# Fitting an antibody to a DUF3846 domain

A phenylalanine on a surface loop marks this site on a DUF3846 domain-containing protein from Streptomyces. The binder is an antibody Fv. All structures and outcomes here are computed from models of the interface, not measured.

Target: MRIMTVTPTDVVYEVHSADATSLTTLQAECGGPVEAISLTADRVMWVHEDGKSLGQPFNRRATAALKAAGRAFPGDWIAGTAVITGRKGPETTSLTDEQLARTYQDLAIR

Starting design: VH: QVQLTESGPGLVAPSQSLSITCTVSGFSLTSYPVHWVRQPPGKGLEWLVVIGSNGYKIYNSALKSRLSISKDNSKSQVFLKMNSLQTDDTAMYYCARDRWPEYWGQGTTLTVSS VL: DIELTQSPATLSVTPGDSVSLSCRASQSIDDDVHWYQQKSHESPRLLIKYAADLKSGIPSRFSGSGSGTDFTLSINSVETEDFGMYFCQQNYNNQVTFGGGTKLEIK

This is the structural model for those sequences.
Amino acid sequence: MRIMTVTPTDVVYEVHSADATSLTTLQAECGGPVEAISLTADRVMWVHEDGKSLGQPFNRRATAALKAAGRAFPGDWIAGTAVITGRKGPETTSLTDEQLARTYQDLAIR
Amino acid sequence: QVQLTESGPGLVAPSQSLSITCTVSGFSLTSYPVHWVRQPPGKGLEWLVVIGSNGYKIYNSALKSRLSISKDNSKSQVFLKMNSLQTDDTAMYYCARDRWPEYWGQGTTLTVSS
Amino acid sequence: DIELTQSPATLSVTPGDSVSLSCRASQSIDDDVHWYQQKSHESPRLLIKYAADLKSGIPSRFSGSGSGTDFTLSINSVETEDFGMYFCQQNYNNQVTFGGGTKLEIK
């Protein structure tokens, strides 16, 4: 199982483990209870559900990915660490090679 | 906790203007968009407008000429104005937070009648 | 504008029945559809976001499916508190619309 984490300090890394897509892992990476924001029908961004209220820092790469996916009103933004996973219906899935490549492309900012 | 509360005049005569206020708590208007949505009695939901965290506005195109939205971030208030009211503007008016409106107020009833 | 057509307009069932409610978009909207329940004299309640993501605290008898143009809300073994109105909503390309609703009522 593999997922991607992007921090507000511009760190992007993959998490590889048997339980990488578990709620426990998502909560550990985001620092608390999470909410899901669909990027596409097959990829999801997970963020802390209260990150903005907790004053977590602006995440420029996650925000850019959200806007590129058409999932943000103008001026919307992502606070804190974000995690990207695959999705099949309601199921959280491992990122495929294609999904991973697309995710790196979405997170690339000049 | 996140709360939204609508307040308005209740009863307004035709051709006049509606002014209603959404007062929010538990979050900052600089962090989240707020929608206005209405529901005529016994009818479905009709989206009116959203104001974004940075003040960007998107209107229902059919109603755009009659609508205006603004907010005061320091007072945690969002304001809806609708001009040229007619009896078919009679509805429950809701404000709601998030891109997919997740947190809703209880609504305020507007009756347009002479 | 993107239109959402919900069917049927009314669905009469006995508690314990399993049901499916349809929402059809006039163009592809990917998975950018959300489902709401509204009981009499209440504000809408978000059940499902992005076609299939069940909101925390919503009973697992609710599920959603679909992508593109055809979406379904399913209720496995309807309970008496489930009767009311159900709306789909979309905000693809920042255009927000609601479907006309489906009334779920006791047979």
């Amino acid at each position: 199982m593999r997922i991607m984490t992007v921090t507000p300090t511009d760190v992007v890394y993959e998490v590889h483990s048997a339980d990488a897509t578990s709620l426990t892992t998502l909560q550990a990476e985001c620092g608390g209870p999470v909410e899901a924001i669909s990027l596409t029908a097959d990829r999801v961004m997970w963020v802390h559900e209260d990150g903005k209220s907790l004053g977590q820092p602006f995440n420029r790469r996650a925000t850019a990915a959200l806007k590129a996916a058409g999932r943000a009103f103008p001026g919307d933004w992502i606070a804190g660490t974000a995690v990207i996973t695959g999705r099949k219906g309601p199921e959280t899935t491992s990122l495929t090679d294609e999904q991973l490549a697309r995710t790196y492309q979405d997170l690339a900012i000049r | 906790q996140v709360q939204l509360t609508e307040s308005g005049p209740g009863l307004v005569a035709p051709s006049q203007s509606l002014s209603i206020t959404c007062t929010v708590s538990g979050f900052s208007l600089t962090s989240y968009p707020v929608h206005w949505v209405r529901q005529p009695p016994g009818k479905g939901l009709e989206w009116l407008v959203v104001i974004g965290s940075n003040g960007y506005k998107i209107y229902n195109s059919a109603l755009k000429s009659r609508l205006s939205i603004s907010k005061d971030n320091s007072k945690s208030q969002v304001f809806l104005k609708m001009n040229s009211l007619q009896t078919d503007d009679t509805a429950m008016y809701y404000c709601a937070r998030d891109r997919w409106p997740e947190y809703w107020g209880q609504g305020t009833t507007l009756t347009v009648s002479s | 504008d993107i239109e959402l057509t919900q069917s049927p307009a009314t669905l009469s069932v006995t508690p314990g029945d399993s049901v499916s409610l349809s929402c059809r978009a006039s163009q592809s909207i990917d998975d950018d559809v959300h489902w709401y329940q509204q009981k009499s004299h209440e504000s809408p309640r978000l059940l499902i976001k992005y076609a299939a993501d069940l909101k925390s605290g919503i009973p697992s008898r609710f599920s959603g499916s679909g992508s593109g143009t055809d979406f379904t809300l399913s209720i496995n073994s309807v309970e008496t508190e489930d009767f009311g109105m159900y709306f789909c909503q979309q905000n693809y390309n920042n255009q927000v619309t609601f479907g006309g609703g489906t009334k779920l009522e006791i047979k």

Numbering is sequential along each chain. Antibody residues are marked heavy or light; all others belong to the target. Each round is compared with the working design, the best so far.

## Round 1

Q: Light Asp53 in CDR-L2 salt-bridges Arg87, and light Val96 in CDR-L3 grazes Phe73. What do phenylalanine and tryptophan, respectively, do in their places?

A: Predicted binding improves, and both swaps are kept. Light Phe53 packs against Ala36, Val44, Trp46, Arg87 and Pro90, while light Trp96 makes no steady contact. This largely nonpolar patch probably suits a ring better than a charge.

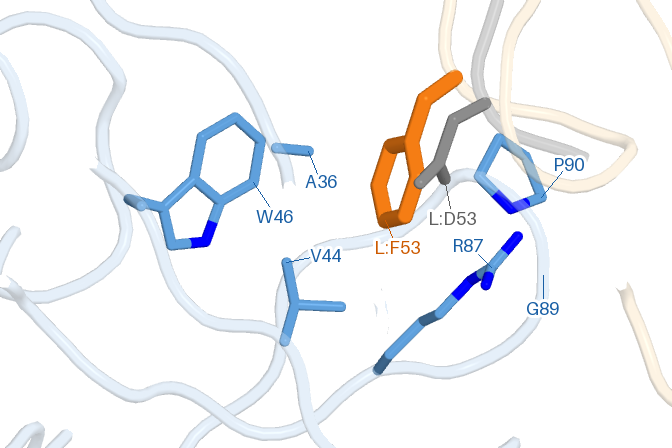
Phenylalanine (orange) in place of light Asp53 (gray), with target residues including Val44, Trp46 and Arg87 (blue). Only one of the repeated predictions is pictured each time, with dashes for its possible hydrogen bonds; a bond that most other predictions lack is treated as absent in the text.

## Round 2

Q: Heavy Glu102 lies near the like-charged Glu35; light Lys49, in the framework, salt-bridges Glu35 and hydrogen-bonds to the Ala36 backbone. What if they become proline and arginine, respectively?

A: Predicted binding is essentially unchanged, so neither stays. Light Arg49 keeps the salt bridge but loses the backbone bond. Proline removes one repulsion, but heavy Asp98 now approaches Glu35, perhaps offsetting that.

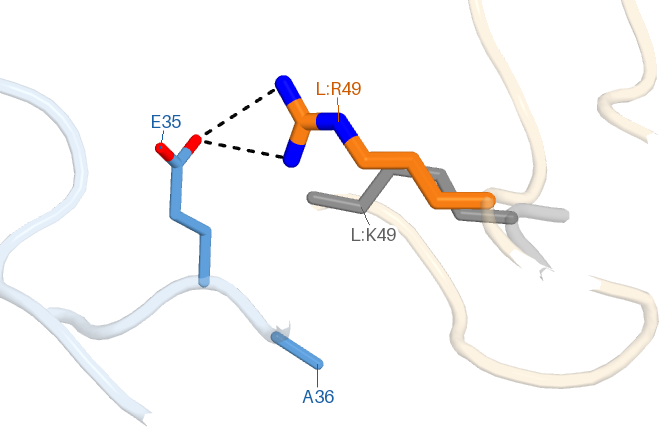
Arginine in place of light Lys49, near Glu35 and Ala36.

## Round 3

Q: Heavy Gly26 brushes Ser53, and heavy Tyr103 has no steady contact. How do valine at 26 and aspartate at 103 fare?

A: The calculation has no preference, and the working design stands. Neither gains a contact, as fits peripheral positions.

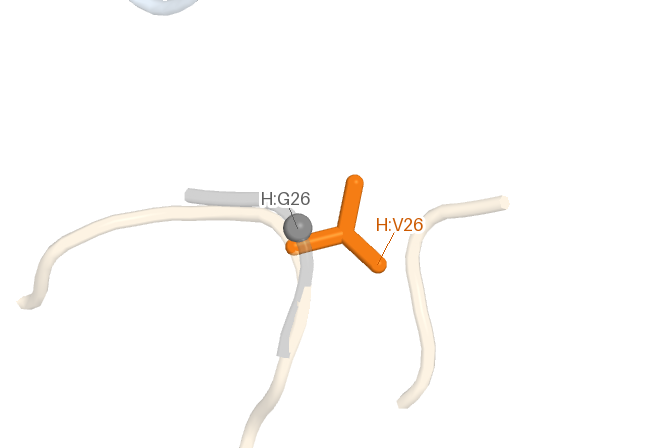
Valine in place of heavy Gly26, with no target residue close enough to draw.

## Round 4

Q: Light Asp30 salt-bridges Arg71. What happens with methionine in its place?

A: Predicted binding holds level, and aspartate stays. Methionine only skims Arg71, so this bridge seems dispensable, perhaps because neighboring aspartates also engage that arginine.

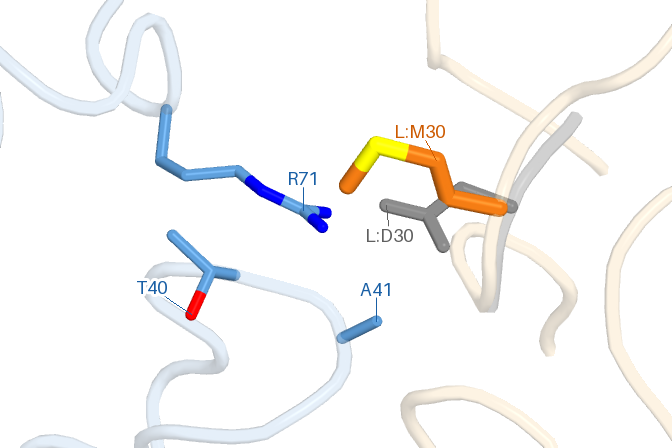
Methionine in place of light Asp30, near Thr40, Ala41 and Arg71.

## Round 5

Q: Heavy Trp100 in CDR-H3 lightly touches Glu35 and Ala36. What does tyrosine do there?

A: The variant is expected to bind about equally and is set aside. Tyrosine makes no steady contact, suggesting that tryptophan's glancing touches matter little.

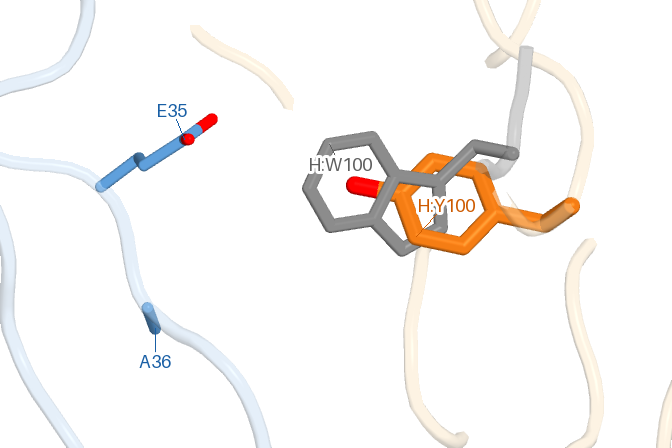
Tyrosine in place of heavy Trp100, near Glu35 and Ala36.

## Round 6

Q: Light Tyr50 packs on Ile37 and Ser38, and its backbone hydrogen-bonds to Arg87; light Phe53 covers the Trp46 patch. What follows from phenylalanine at 50 and lysine at 53?

A: The calculation strongly disfavors the pair, which is dropped. No reliable pose emerges, so the new contacts are unknown. Lysine on a nonpolar patch beside Arg87 is a plausible cause, though the lost tyrosine hydroxyl may contribute.

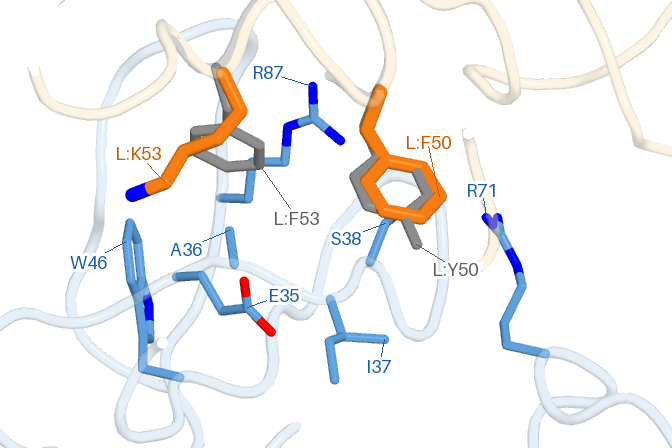
Lysine in place of light Phe53 and phenylalanine in place of light Tyr50, laid onto the earlier pose near Ile37, Trp46 and Arg87.

## Round 7

Q: Heavy Tyr56 packs on Pro74; heavy Arg99 packs on Phe73 and hydrogen-bonds to the Arg71 backbone. What if they become glutamate and isoleucine, respectively?

A: Predicted binding is reduced, and both are discarded. The packing contacts persist, but isoleucine cannot make the hydrogen bond, and glutamate may suit proline less than a ring does.

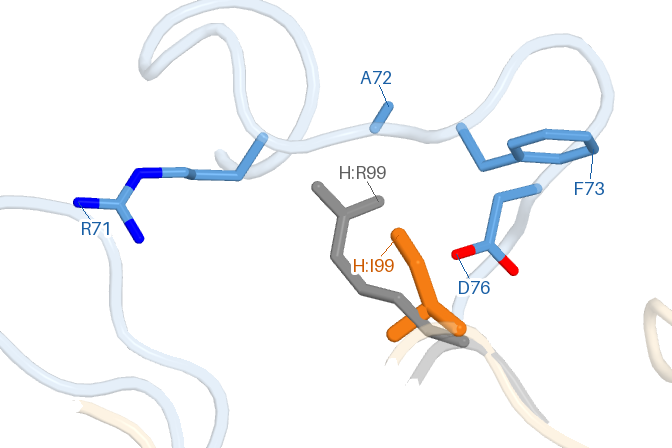
Isoleucine in place of heavy Arg99, near Arg71, Phe73 and Asp76.

## Round 8

Q: Heavy Ile58 has no steady contact, and light Ala52 rests on Pro90. How do alanine at 58 and valine at 52 fare?

A: The calculation favors them, and both join the working design. Light Val52 reaches Gly89 as well as Pro90, while heavy Ala58 makes no steady contact. Fuller coverage of that loop may explain the gain.

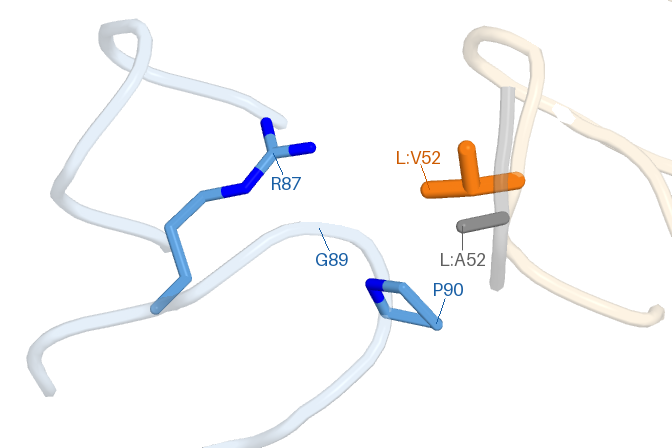
Valine in place of light Ala52, near Arg87, Gly89 and Pro90.

## Round 9

Q: Heavy Pro33 in CDR-H1 packs on Phe73. What does leucine do in its place?

A: This variant is expected to be a stronger binder and is carried forward. Leucine keeps the contact, and heavy Ala58 and light Asn94 now meet Phe73 too. The longer hydrophobic side chain probably seats the ring more snugly.

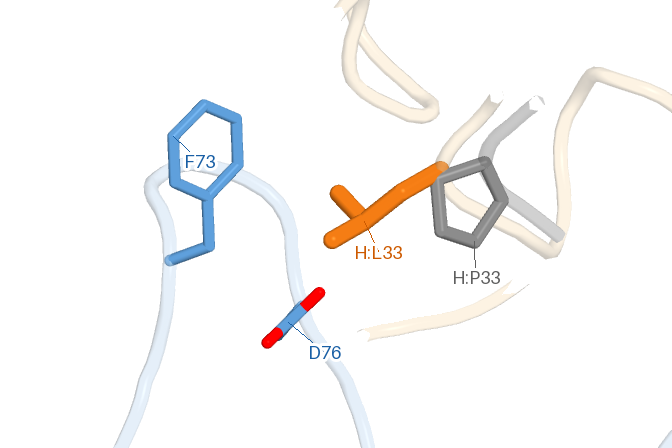
Leucine in place of heavy Pro33, near Phe73 and Asp76.

## Round 10

Q: Light Asp32 salt-bridges Arg71, and light Tyr50 lies against Ile37 and Ser38. What about arginine at 32 and threonine at 50?

A: Predicted binding falls sharply, so neither is kept. Arginine presses a like charge against Arg71, threonine scarcely reaches Ser38, and three heavy-chain residues lose Phe73. Repulsion and lost packing could both contribute.

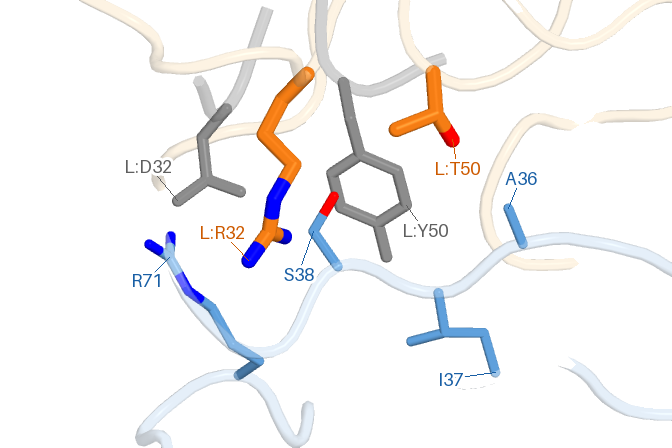
Threonine in place of light Tyr50 and arginine in place of light Asp32, near Ile37, Ser38 and Arg71.

## Round 11

Q: Heavy Tyr56 packs on Phe73 and Pro74, and light Asp32 pairs with Arg71. What if they become histidine and leucine, respectively?

A: The pair is favored by the calculation and adopted. Histidine keeps both contacts. Leucine packs on Arg71, while light Asp30 supplies a salt bridge. Arginine's hydrocarbon stem may welcome a nonpolar neighbor, but neither swap is tested alone.

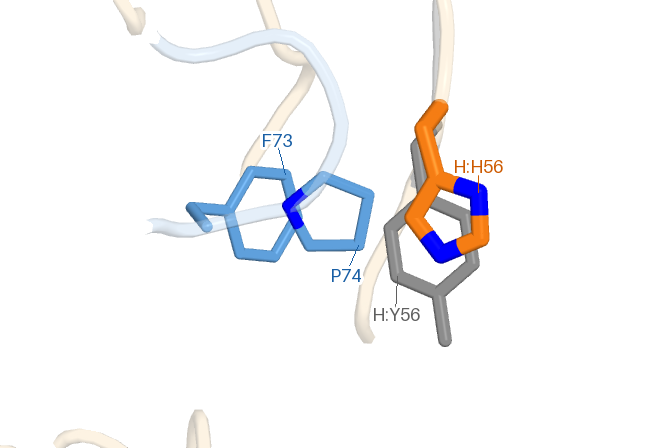
Histidine in place of heavy Tyr56, near Phe73 and Pro74.

## Round 12

Q: Heavy Phe27 grazes Ser53, and heavy Leu33 packs on Phe73. How do leucine at 27 and isoleucine at 33 compare?

A: Predicted binding is about the same, and the working design stands. Leucine packs on Ser53, and isoleucine on Phe73 and Asp76, but heavy Tyr32 loses its hydrogen bond to Ser53. Either branched residue seems to serve at 33.

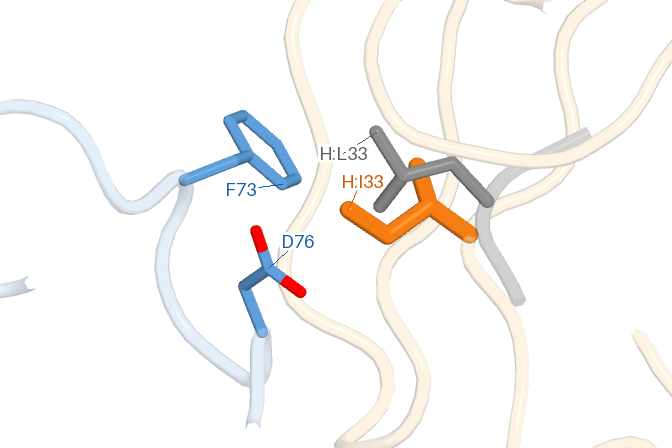
Isoleucine in place of heavy Leu33, near Phe73 and Asp76.

## Round 13

Q: Heavy Gly52 just reaches Phe73, and light Trp96 now packs against it. What comes of asparagine at 52 and glycine at 96?

A: A much weaker binder is expected, and both swaps are dropped. Asparagine hydrogen-bonds to the Pro74 backbone, but light Gly96, heavy Val50 and heavy Ala58 all lack the Phe73 contact. Removing tryptophan may open the pocket, or asparagine may crowd it.

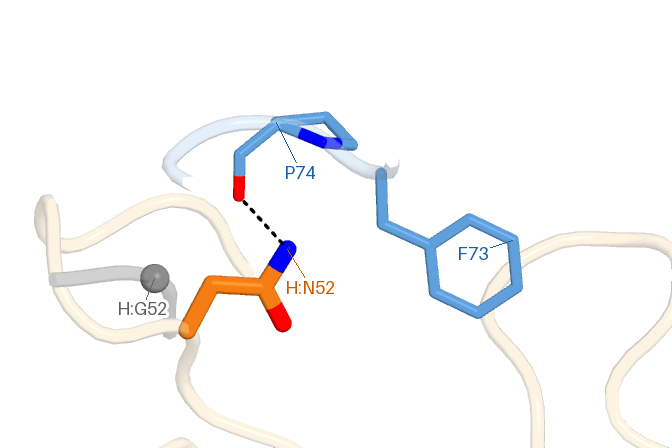
Asparagine in place of heavy Gly52, near Phe73 and Pro74.

## Round 14

Q: Heavy Lys57 brushes Phe73, and heavy Glu102 sits near Glu35. What do isoleucine at 57 and tyrosine at 102 do?

A: The calculation disfavors them, so neither stays. Isoleucine still only brushes Phe73, tyrosine has no steady contact, and light Phe53 loses Trp46. The contacts do not clearly explain the decline.

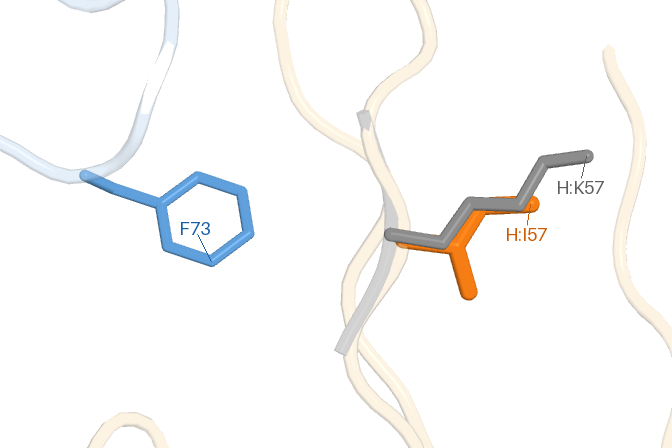
Isoleucine in place of heavy Lys57, near Phe73.

## Round 15

Q: Heavy Ser31 packs on Lys52 and hydrogen-bonds to it through its own backbone; heavy Trp100 skims Glu35 and Ala36. What if they become threonine and glycine, respectively?

A: Predicted binding is greatly reduced, and both are discarded. Threonine switches those contacts to Trp77, and glycine has no steady partner. Since tyrosine is tolerated at 100, a ring there may support the loop, though threonine could also be responsible.

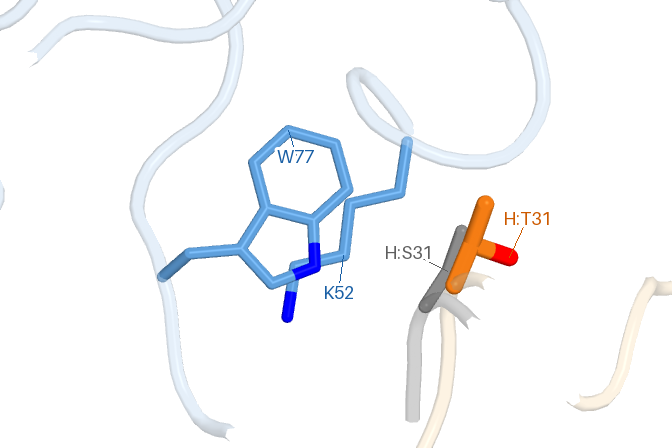
Threonine in place of heavy Ser31, near Lys52 and Trp77.

## Round 16

Q: Light Leu32 packs on Arg71, and light Ser56 grazes Glu49. How do glutamine at 32 and asparagine at 56 fare?

A: Predicted binding is effectively unchanged, and neither is adopted. Glutamine also packs on Arg71. Asparagine hydrogen-bonds to Glu49 and the Val34 backbone, but light Asp31 loses its bridge to Arg71, possibly cancelling any gain.

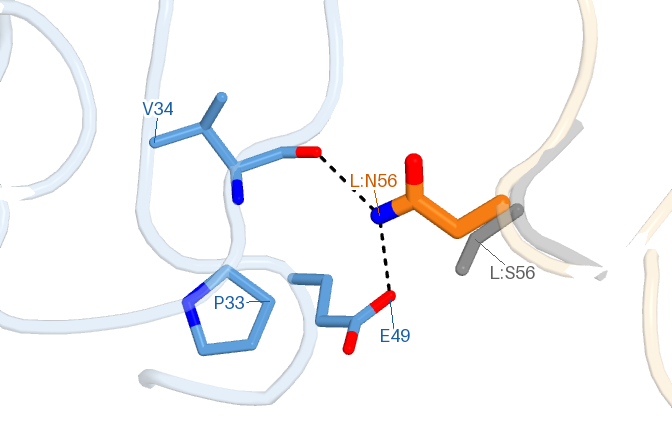
Asparagine in place of light Ser56, near Pro33, Val34 and Glu49.

## The final design

The best design, from round 11, is expected to be a much stronger binder than the start, and its interface is confidently modelled. It carries heavy Leu33, His56 and Ala58, and light Leu32, Val52, Phe53 and Trp96.

Final design: VH: QVQLTESGPGLVAPSQSLSITCTVSGFSLTSYLVHWVRQPPGKGLEWLVVIGSNGHKAYNSALKSRLSISKDNSKSQVFLKMNSLQTDDTAMYYCARDRWPEYWGQGTTLTVSS VL: DIELTQSPATLSVTPGDSVSLSCRASQSIDDLVHWYQQKSHESPRLLIKYAVFLKSGIPSRFSGSGSGTDFTLSINSVETEDFGMYFCQQNYNNQWTFGGGTKLEIK

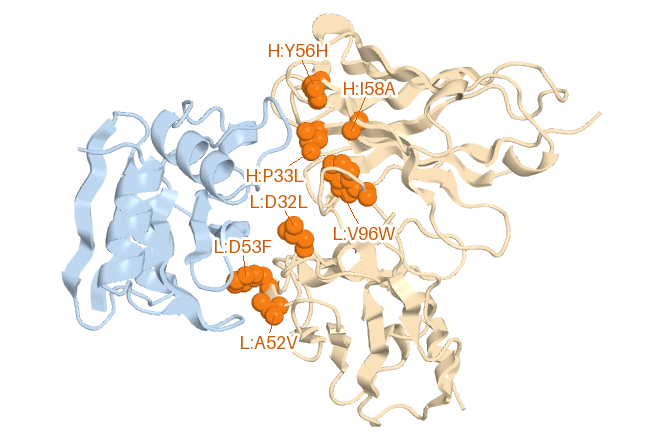
The final complex, target pale blue and binder pale orange, with changed side chains as orange spheres.

## What this target wants

The predictions favor enclosing Phe73 with leucine or isoleucine at heavy 33, a ring at heavy 56 and tryptophan at light 96. They also favor nonpolar cover from CDR-L2: phenylalanine at light 53 on Val44 and Trp46, valine at light 52 on Gly89 and Pro90, and tyrosine at light 50 on Ile37 and Ser38. Arg71 suits an uncharged packing partner at light 32 with aspartates nearby, and heavy Arg99 supplies polar contacts to the Phe73 loop.

The predictions argue against positive charge at light 32 or 53, and against stripping the rings from light 50, light 96 or heavy 100. These cautions come from paired swaps, so individual blame remains uncertain.